Student: A lone arginine supplies the only charged side chain in this site, among aromatic, aliphatic and polar residues. The target is virginiamycin B lyase from Verrucomicrobiota, possibly just one domain, and the binder is a nanobody.

The target sequence is: MPFSIANGPDGNIWFTQRFTQQIGKITPTGQFTFYPIPSTAEQIAPGFGNNLLFTEFGSNRVAKITTDGVVTESPEIPNSGPTGIVTGPSRQVWFLGYASNRVYRIAFSH

The starting nanobody is: EVQLVESGGGLVQAGGSLRLSCVASGILPISSFMAWYRQPPGNERDWVATILFEKLMYADSVKGRFTVSRDNAKNTLYLQMNSLEPEDTATYYCWDVGFNIWGQGTLVTVSS

This is the structural model for those sequences.
Amino acid sequence: MPFSIANGPDGNIWFTQRFTQQIGKITPTGQFTFYPIPSTAEQIAPGFGNNLLFTEFGSNRVAKITTDGVVTESPEIPNSGPTGIVTGPSRQVWFLGYASNRVYRIAFSH
Amino acid sequence: EVQLVESGGGLVQAGGSLRLSCVASGILPISSFMAWYRQPPGNERDWVATILFEKLMYADSVKGRFTVSRDNAKNTLYLQMNSLEPEDTATYYCWDVGFNIWGQGTLVTVSS
Repeated sequence: MPFSIANGPDGNIWFTQRFTQQIGKITPTGQFTFYPIPSTAEQIAPGFGNNLLFTEFGSNRVAKITTDGVVTESPEIPNSGPTGIVTGPSRQVWFLGYASNRVYRIAFSH
Repeated sequence: EVQLVESGGGLVQAGGSLRLSCVASGILPISSFMAWYRQPPGNERDWVATILFEKLMYADSVKGRFTVSRDNAKNTLYLQMNSLEPEDTATYYCWDVGFNIWGQGTLVTVSS
């Protein structure tokens, strides 16, 4: 699929696009907003609180974006090639490293 | 590669109808996330309608007059435009939001 979507805590649909360095959201009435990100996003999912989580396959990172568009990246996770991402219990974040063929679990400080 | 080509534009009298087509070519189908925009002469592109899977959304100015549909077998997105008004005069663009690809546009002129 050329895009990934997630329900945002703000009531909007948040989405990725294959060929851009931005995260988009669309309101229930169809209005688009775009936020620049450092690298192309692969997949997006709801995060903890007022944010969403996304993976950066090419840069080997995971990141979060607030509903106001503030982006925070992880350090590089070498050779991971992240694709799927989800929240878990105890404020843990789970993601799939396609390039490494591994599952990762990180504790989300904050 | 994916190319989008809009067609079906032209000159029409107020109150008339047109159906626009946006045809995708190449080996990849159009995505499930498509939109129509229009650019009136001398103005910015304005949102017209969006289809996200089965969800349809329309700008208030076109609700009840315009209908989006798609034919996956033909890789085609349609915009049916009824009860056209001079204010609908614009170049109409389709946008594959998933691939982030725009067509080149088709001109619609609505005369009084």

How should I read the comparisons?

Tutor: Every structure and every judgment about binding here comes from computation, not experiment. Each design is compared with the incumbent, the best so far. Numbering runs sequentially along each chain, without an antibody scheme.

Student: In the binder's CDR3, G98 makes a backbone-to-backbone hydrogen bond with that arginine, target R18. What does G98K do?

Tutor: It is strongly disfavored by the calculation, and the complex cannot be placed reliably. No contacts are available to explain this, though a charged lysine may sit badly in hydrophobic surroundings.

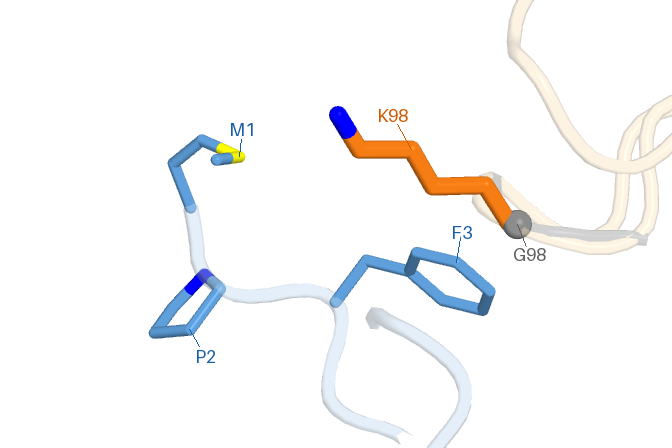
G98K is shown near target M1, P2 and F3, with the old side chain gray, the new one orange and target residues blue. Dashes in these pictures mark polar contacts in a single prediction; a bond that most other predictions lack is treated as absent in the text.

Student: Binder F33, in CDR1, rests against target F3, F15, I26 and F32. How does F33L fare?

Tutor: It ranks far lower, again without a dependable docking arrangement. In this starting background, the large ring may be needed to span those hydrophobic residues.

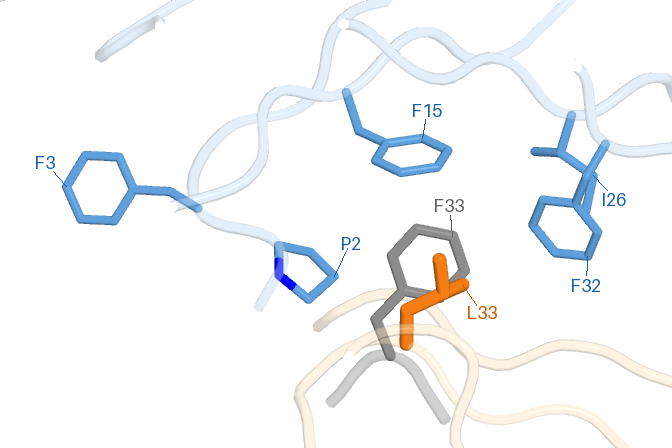
F33L is shown with target F3, F15, I26 and F32.

Student: Binder V97, in CDR3, touches target F15 and F32, and its backbone hydrogen-bonds to Q17. What about V97I?

Tutor: That is predicted to weaken binding greatly, and the binder's position becomes uncertain. Isoleucine adds only a methylene group, so the space beside those rings may be tight. The starting design remains the incumbent.

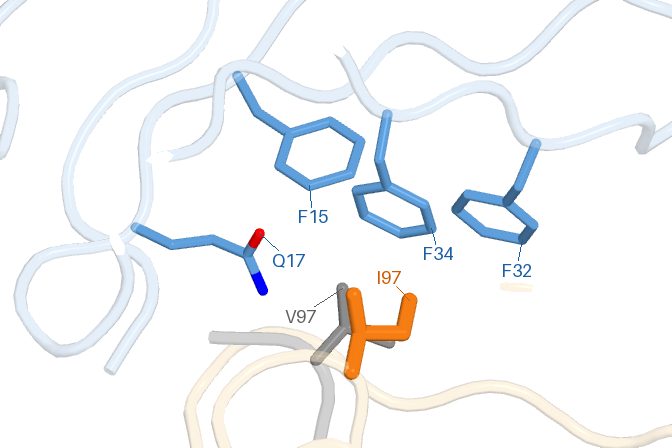
V97I is shown with target F15, Q17, F32 and F34.

Student: Back at binder G98, with its backbone bond to target R18, what happens with G98L?

Tutor: This is a better predicted binder and becomes the incumbent. Leucine keeps the bond and reaches target F3, I5 and F15, plausibly filling hydrophobic space that glycine leaves empty. The neighbors rearrange too: binder F33, L52 and F53 lose target F3, while binder F99 gains it. Binder L52 now meets target I13, and binder M57 meets T29.

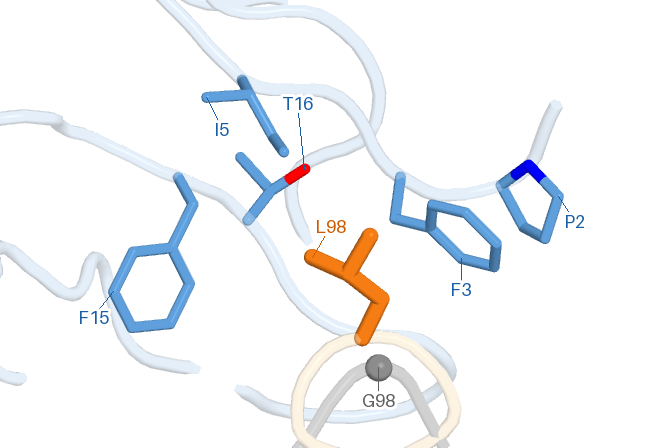
G98L is shown with target F3, I5 and F15.

Student: So binder L98 lies against target F3, I5 and F15. How does L98A compare?

Tutor: It ranks lower, so leucine stays. Alanine retains the backbone bond and target F3 but falls short of I5 and F15. That suggests the longer side chain's reach matters.

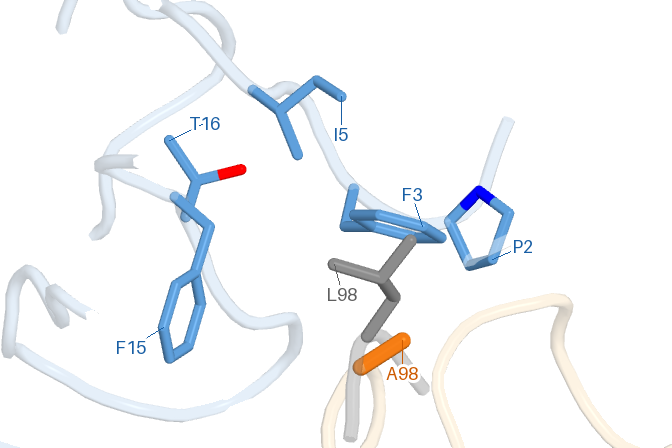
L98A is shown with target F3, I5 and F15.

Student: Binder M57, in CDR2, contacts target I26, T29 and G30. What is predicted for M57W?

Tutor: It is favored by the calculation and joins L98 in the incumbent. Tryptophan keeps those contacts, adds target P28 and hydrogen-bonds to its backbone, although binder W47 loses G30. The broad indole probably suits this turn because it both covers the surface and offers an NH to a carbonyl.

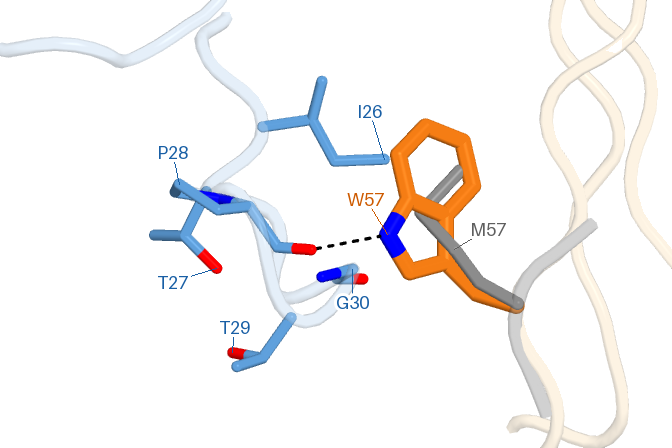
M57W is shown with target I26, P28, T29 and G30.

Student: Also in CDR2, binder L52 leans on target I13. What does L52V do?

Tutor: It is a much poorer predicted binder and is dropped. Valine loses I13 and only grazes I26. Binder T50 gains target F32, but binder F33 loses I26 and binder L98 loses I5. The shorter side chain seems to loosen packing beyond its own position.

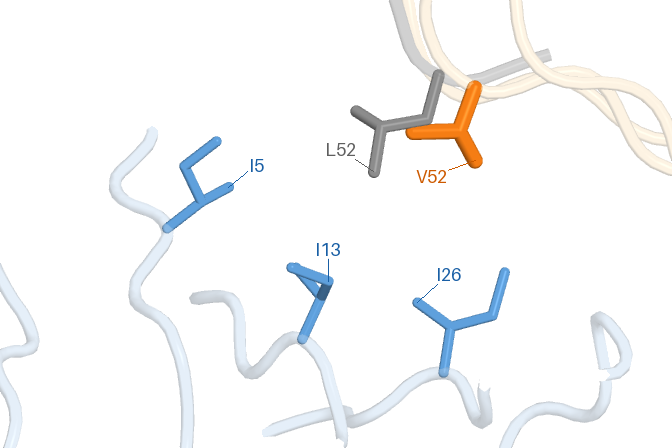
L52V is shown with target I5, I13 and I26.

Student: Binder W57 covers target I26 and P28 through G30, with a bond to the P28 backbone. And W57L?

Tutor: That is predicted to weaken binding, so tryptophan stays. Leucine touches only target T29, and its side chain cannot hydrogen-bond. Binder F53 gains target I5, apparently without making up the loss. Hydrophobic character alone seems insufficient here.

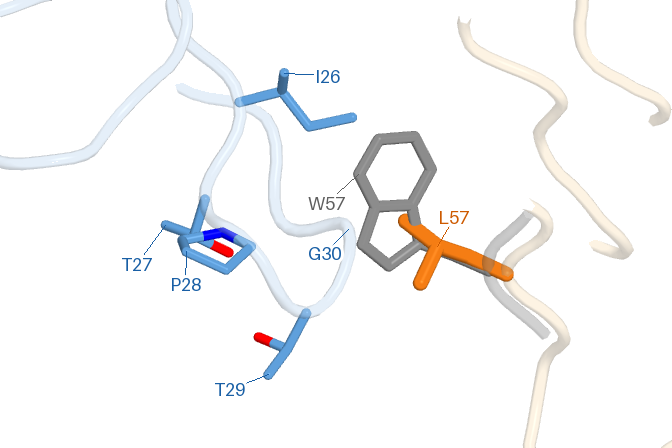
W57L is shown with target I26, P28, T29 and G30.

Student: With L98 and W57 present, binder F33 contacts target F15, I26 and F32. How does F33L fare in this background?

Tutor: Here it is predicted to be helpful, giving a new incumbent with G98L+M57W+F33L. Leucine keeps the same partners, while binder A35 gains target F32 and framework residue W47 gains G30 and Q31. Perhaps the ring is dispensable once L98 covers F3, and a smaller residue lets the nanobody settle closer. The backgrounds differ at both 57 and 98, however, so neither alone can be credited with the reversal.

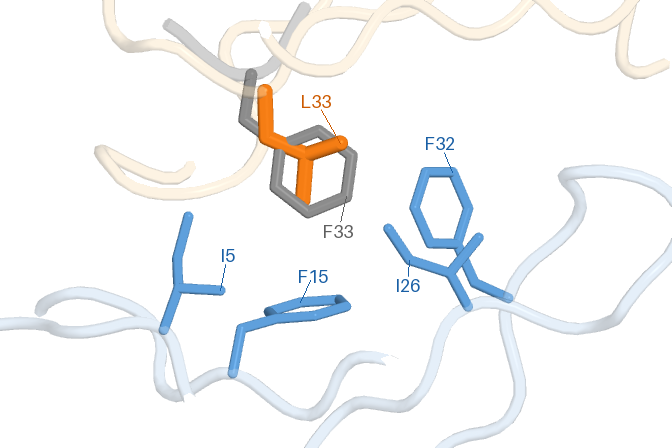
F33L is shown with target F15, I26 and F32.

Student: Binder L98 still touches target F3, I5 and F15. What does L98A do alongside L33 and W57?

Tutor: It is again disfavored by the calculation, and L98 is retained. Alanine holds F3 and the backbone bond but loses I5 and F15. Binder S32 and L33 pick up target F3, while binder F99 trades it for F19. This rearrangement apparently cannot replace leucine's packing.

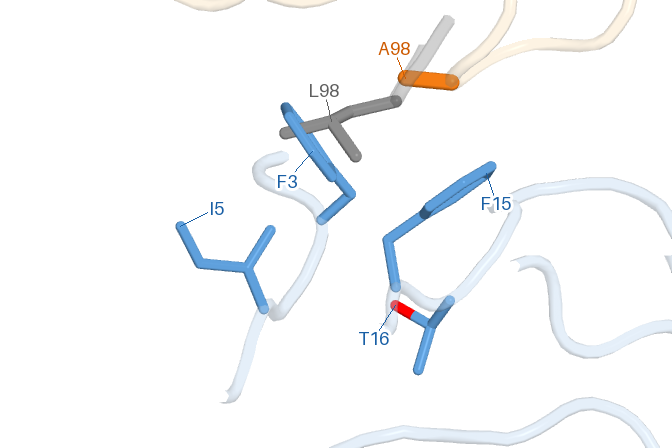
L98A is shown with target F3, I5 and F15.

Student: Binder P29, in CDR1, has no lasting contact with the target. What about P29S?

Tutor: It is predicted to be harmless, ranking about level, and the incumbent keeps proline. Serine makes no lasting contact either, and proline's rigidity seems unimportant here.

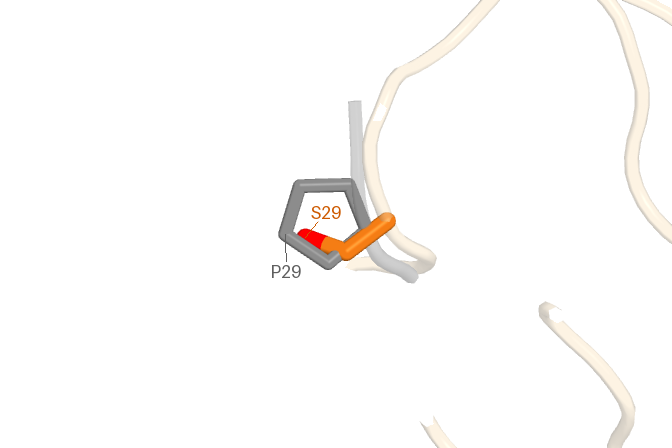
P29S is shown with no target residue near enough to draw.

Student: Consider L98Y, replacing the binder leucine that meets target F3, I5 and F15. How does it rank?

Tutor: It ranks far lower. Tyrosine keeps F3 and the backbone bond, but lies along target T16, Q17 and R18 instead of I5 and F15. Binder A35 also loses target F32, and binder T50 loses a hydrogen bond to the G30 backbone. The ring is probably too bulky for the space leucine occupies.

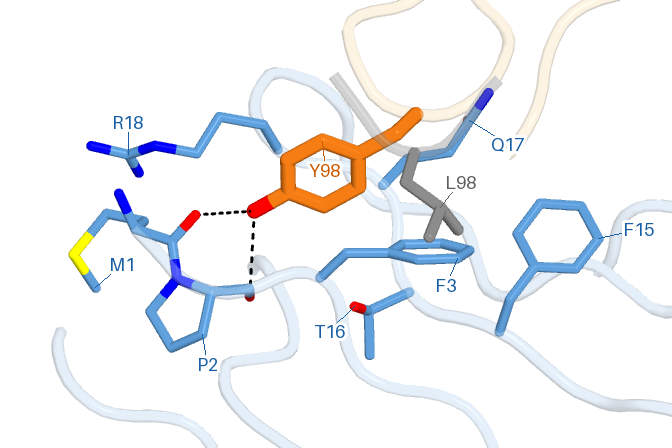
L98Y is shown with target F3, F15, T16, Q17 and R18.

Student: Binder N100, in CDR3, touches target T20. What does N100T do?

Tutor: It is predicted to be very harmful. Threonine keeps T20, adds Q17 and hydrogen-bonds to the R18 backbone. Elsewhere, though, binder A35 loses target F32, binder W47 loses Q31, and binder T50 loses its bond to G30. The local gains may come with a shift that unseats the other side of the interface.

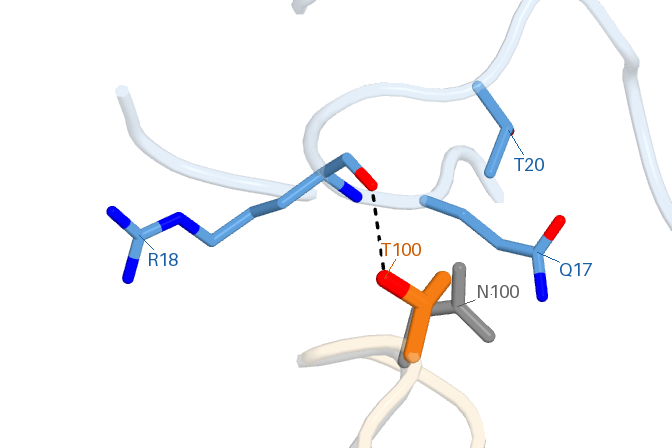
N100T is shown with target Q17, R18 and T20.

Student: Binder L28, in CDR1, makes no persistent target contact. How does L28S fare?

Tutor: It is strongly disfavored by the calculation. Serine also stays clear of the target, yet binder A35, W47 and T50 lose the same contacts as with N100T. Direct contacts do not explain this; leucine may support the shape of the nanobody's own loop.

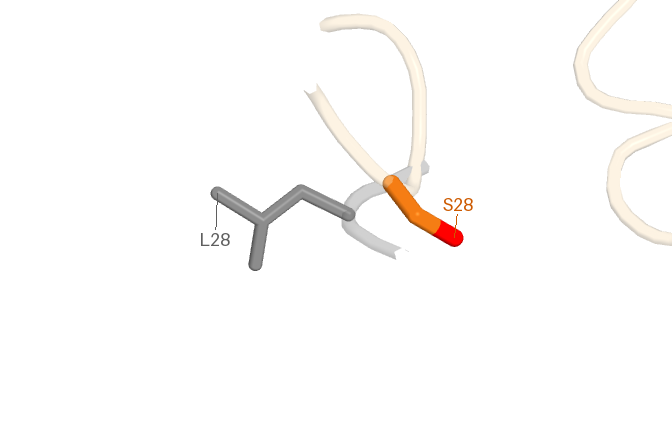
L28S is shown with no target residue near enough to draw.

Student: The incumbent still has L98 against target F3, I5 and F15. What happens with L98V?

Tutor: It is predicted to weaken binding sharply. Valine touches target F3 and R18 and keeps the backbone bond, but misses I5 and F15, as alanine and tyrosine do. It also branches right beside the backbone, which may crowd the loop and help explain a larger penalty than alanine's.

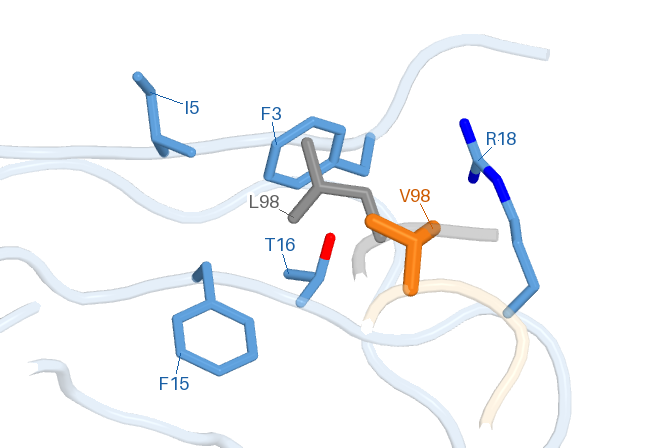
L98V is shown with target F3, I5, F15 and R18.

Student: Binder A35, at the end of CDR1, sits against target F32. What is the outcome of A35Y?

Tutor: It is a far poorer predicted binder, and it docks differently. Tyrosine contacts target P28, T29 and G30 and hydrogen-bonds to the T27 backbone. Those contacts belong to the altered arrangement, which suggests the incumbent's leaves no room for a large ring here.

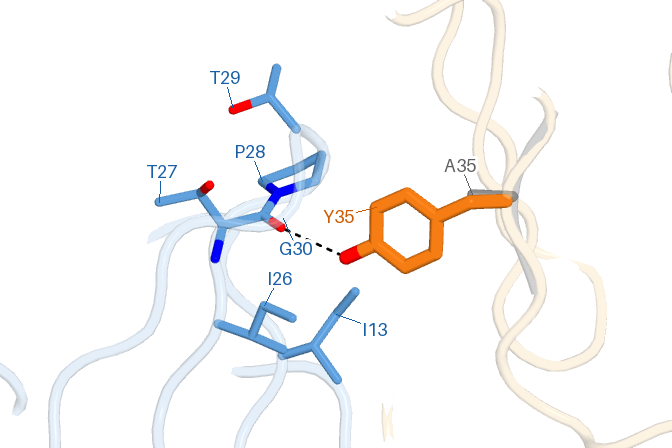
A35Y is shown with target T27, P28, T29 and G30, with the old binder superimposed on the new pose.

Student: And N100L, at the binder asparagine that touches target T20?

Tutor: It ranks much lower. Leucine still touches T20, but binder A35 loses target F32 and binder T50 loses its bond to G30. Polar threonine and nonpolar leucine both disturb these contacts, so asparagine may help set the loop's shape, though the local contacts leave the cause unclear.

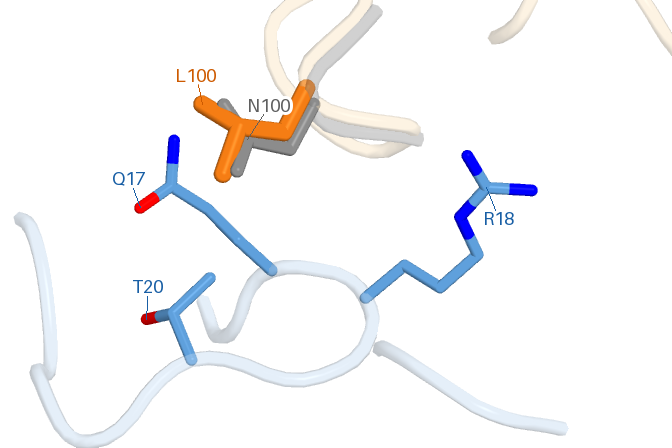
N100L is shown with target Q17, R18 and T20.

Student: Which design comes out best overall?

Tutor: The one carrying F33L+M57W+G98L, which ranks far higher than the start and has a confidently predicted interface.

Its sequence is: EVQLVESGGGLVQAGGSLRLSCVASGILPISSLMAWYRQPPGNERDWVATILFEKLWYADSVKGRFTVSRDNAKNTLYLQMNSLEPEDTATYYCWDVLFNIWGQGTLVTVSS

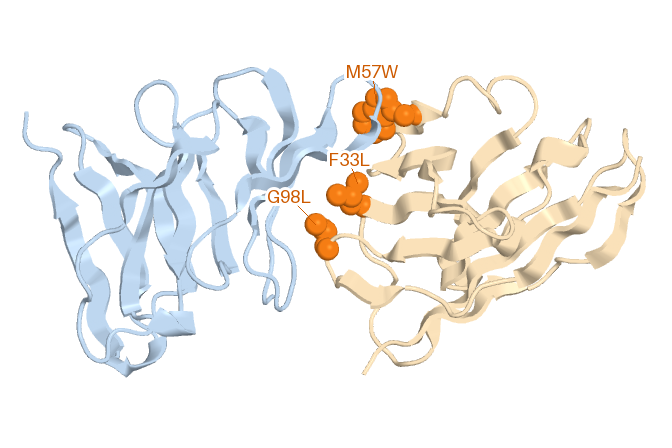
The final complex is shown with the target pale blue, the binder pale orange and the side chains that differ from the start as orange spheres.

Student: What does this target want from a binder?

Tutor: The predictions favor closely fitted hydrophobic side chains over its strands, with backbone hydrogen bonds at the neighboring loops. Binder L98 reaches target F3, I5 and F15, binder L52 reaches I13, and binder V97 fits against F15 and F32. At binder position 33, leucine is favored over F15, I26 and F32, but only in the background containing W57 and L98. Position 57 prefers tryptophan, covering the P28 turn and bonding to its backbone.

The CDR3 backbone bonds to target Q17 and R18. Binder W95 meets target F32 and F34, binder T50 bonds to G30, and binder E1 forms a salt bridge with R18, though no replacement tests those binder residues.

The calculation favors keeping A35 small and retaining N100 and L28, even though L28 makes no lasting target contact. It argues against lysine, tyrosine or shorter side chains at 98, isoleucine at 97, valine at 52 and leucine at 57. New local contacts are a poor bargain when the rest of the modelled interface loosens.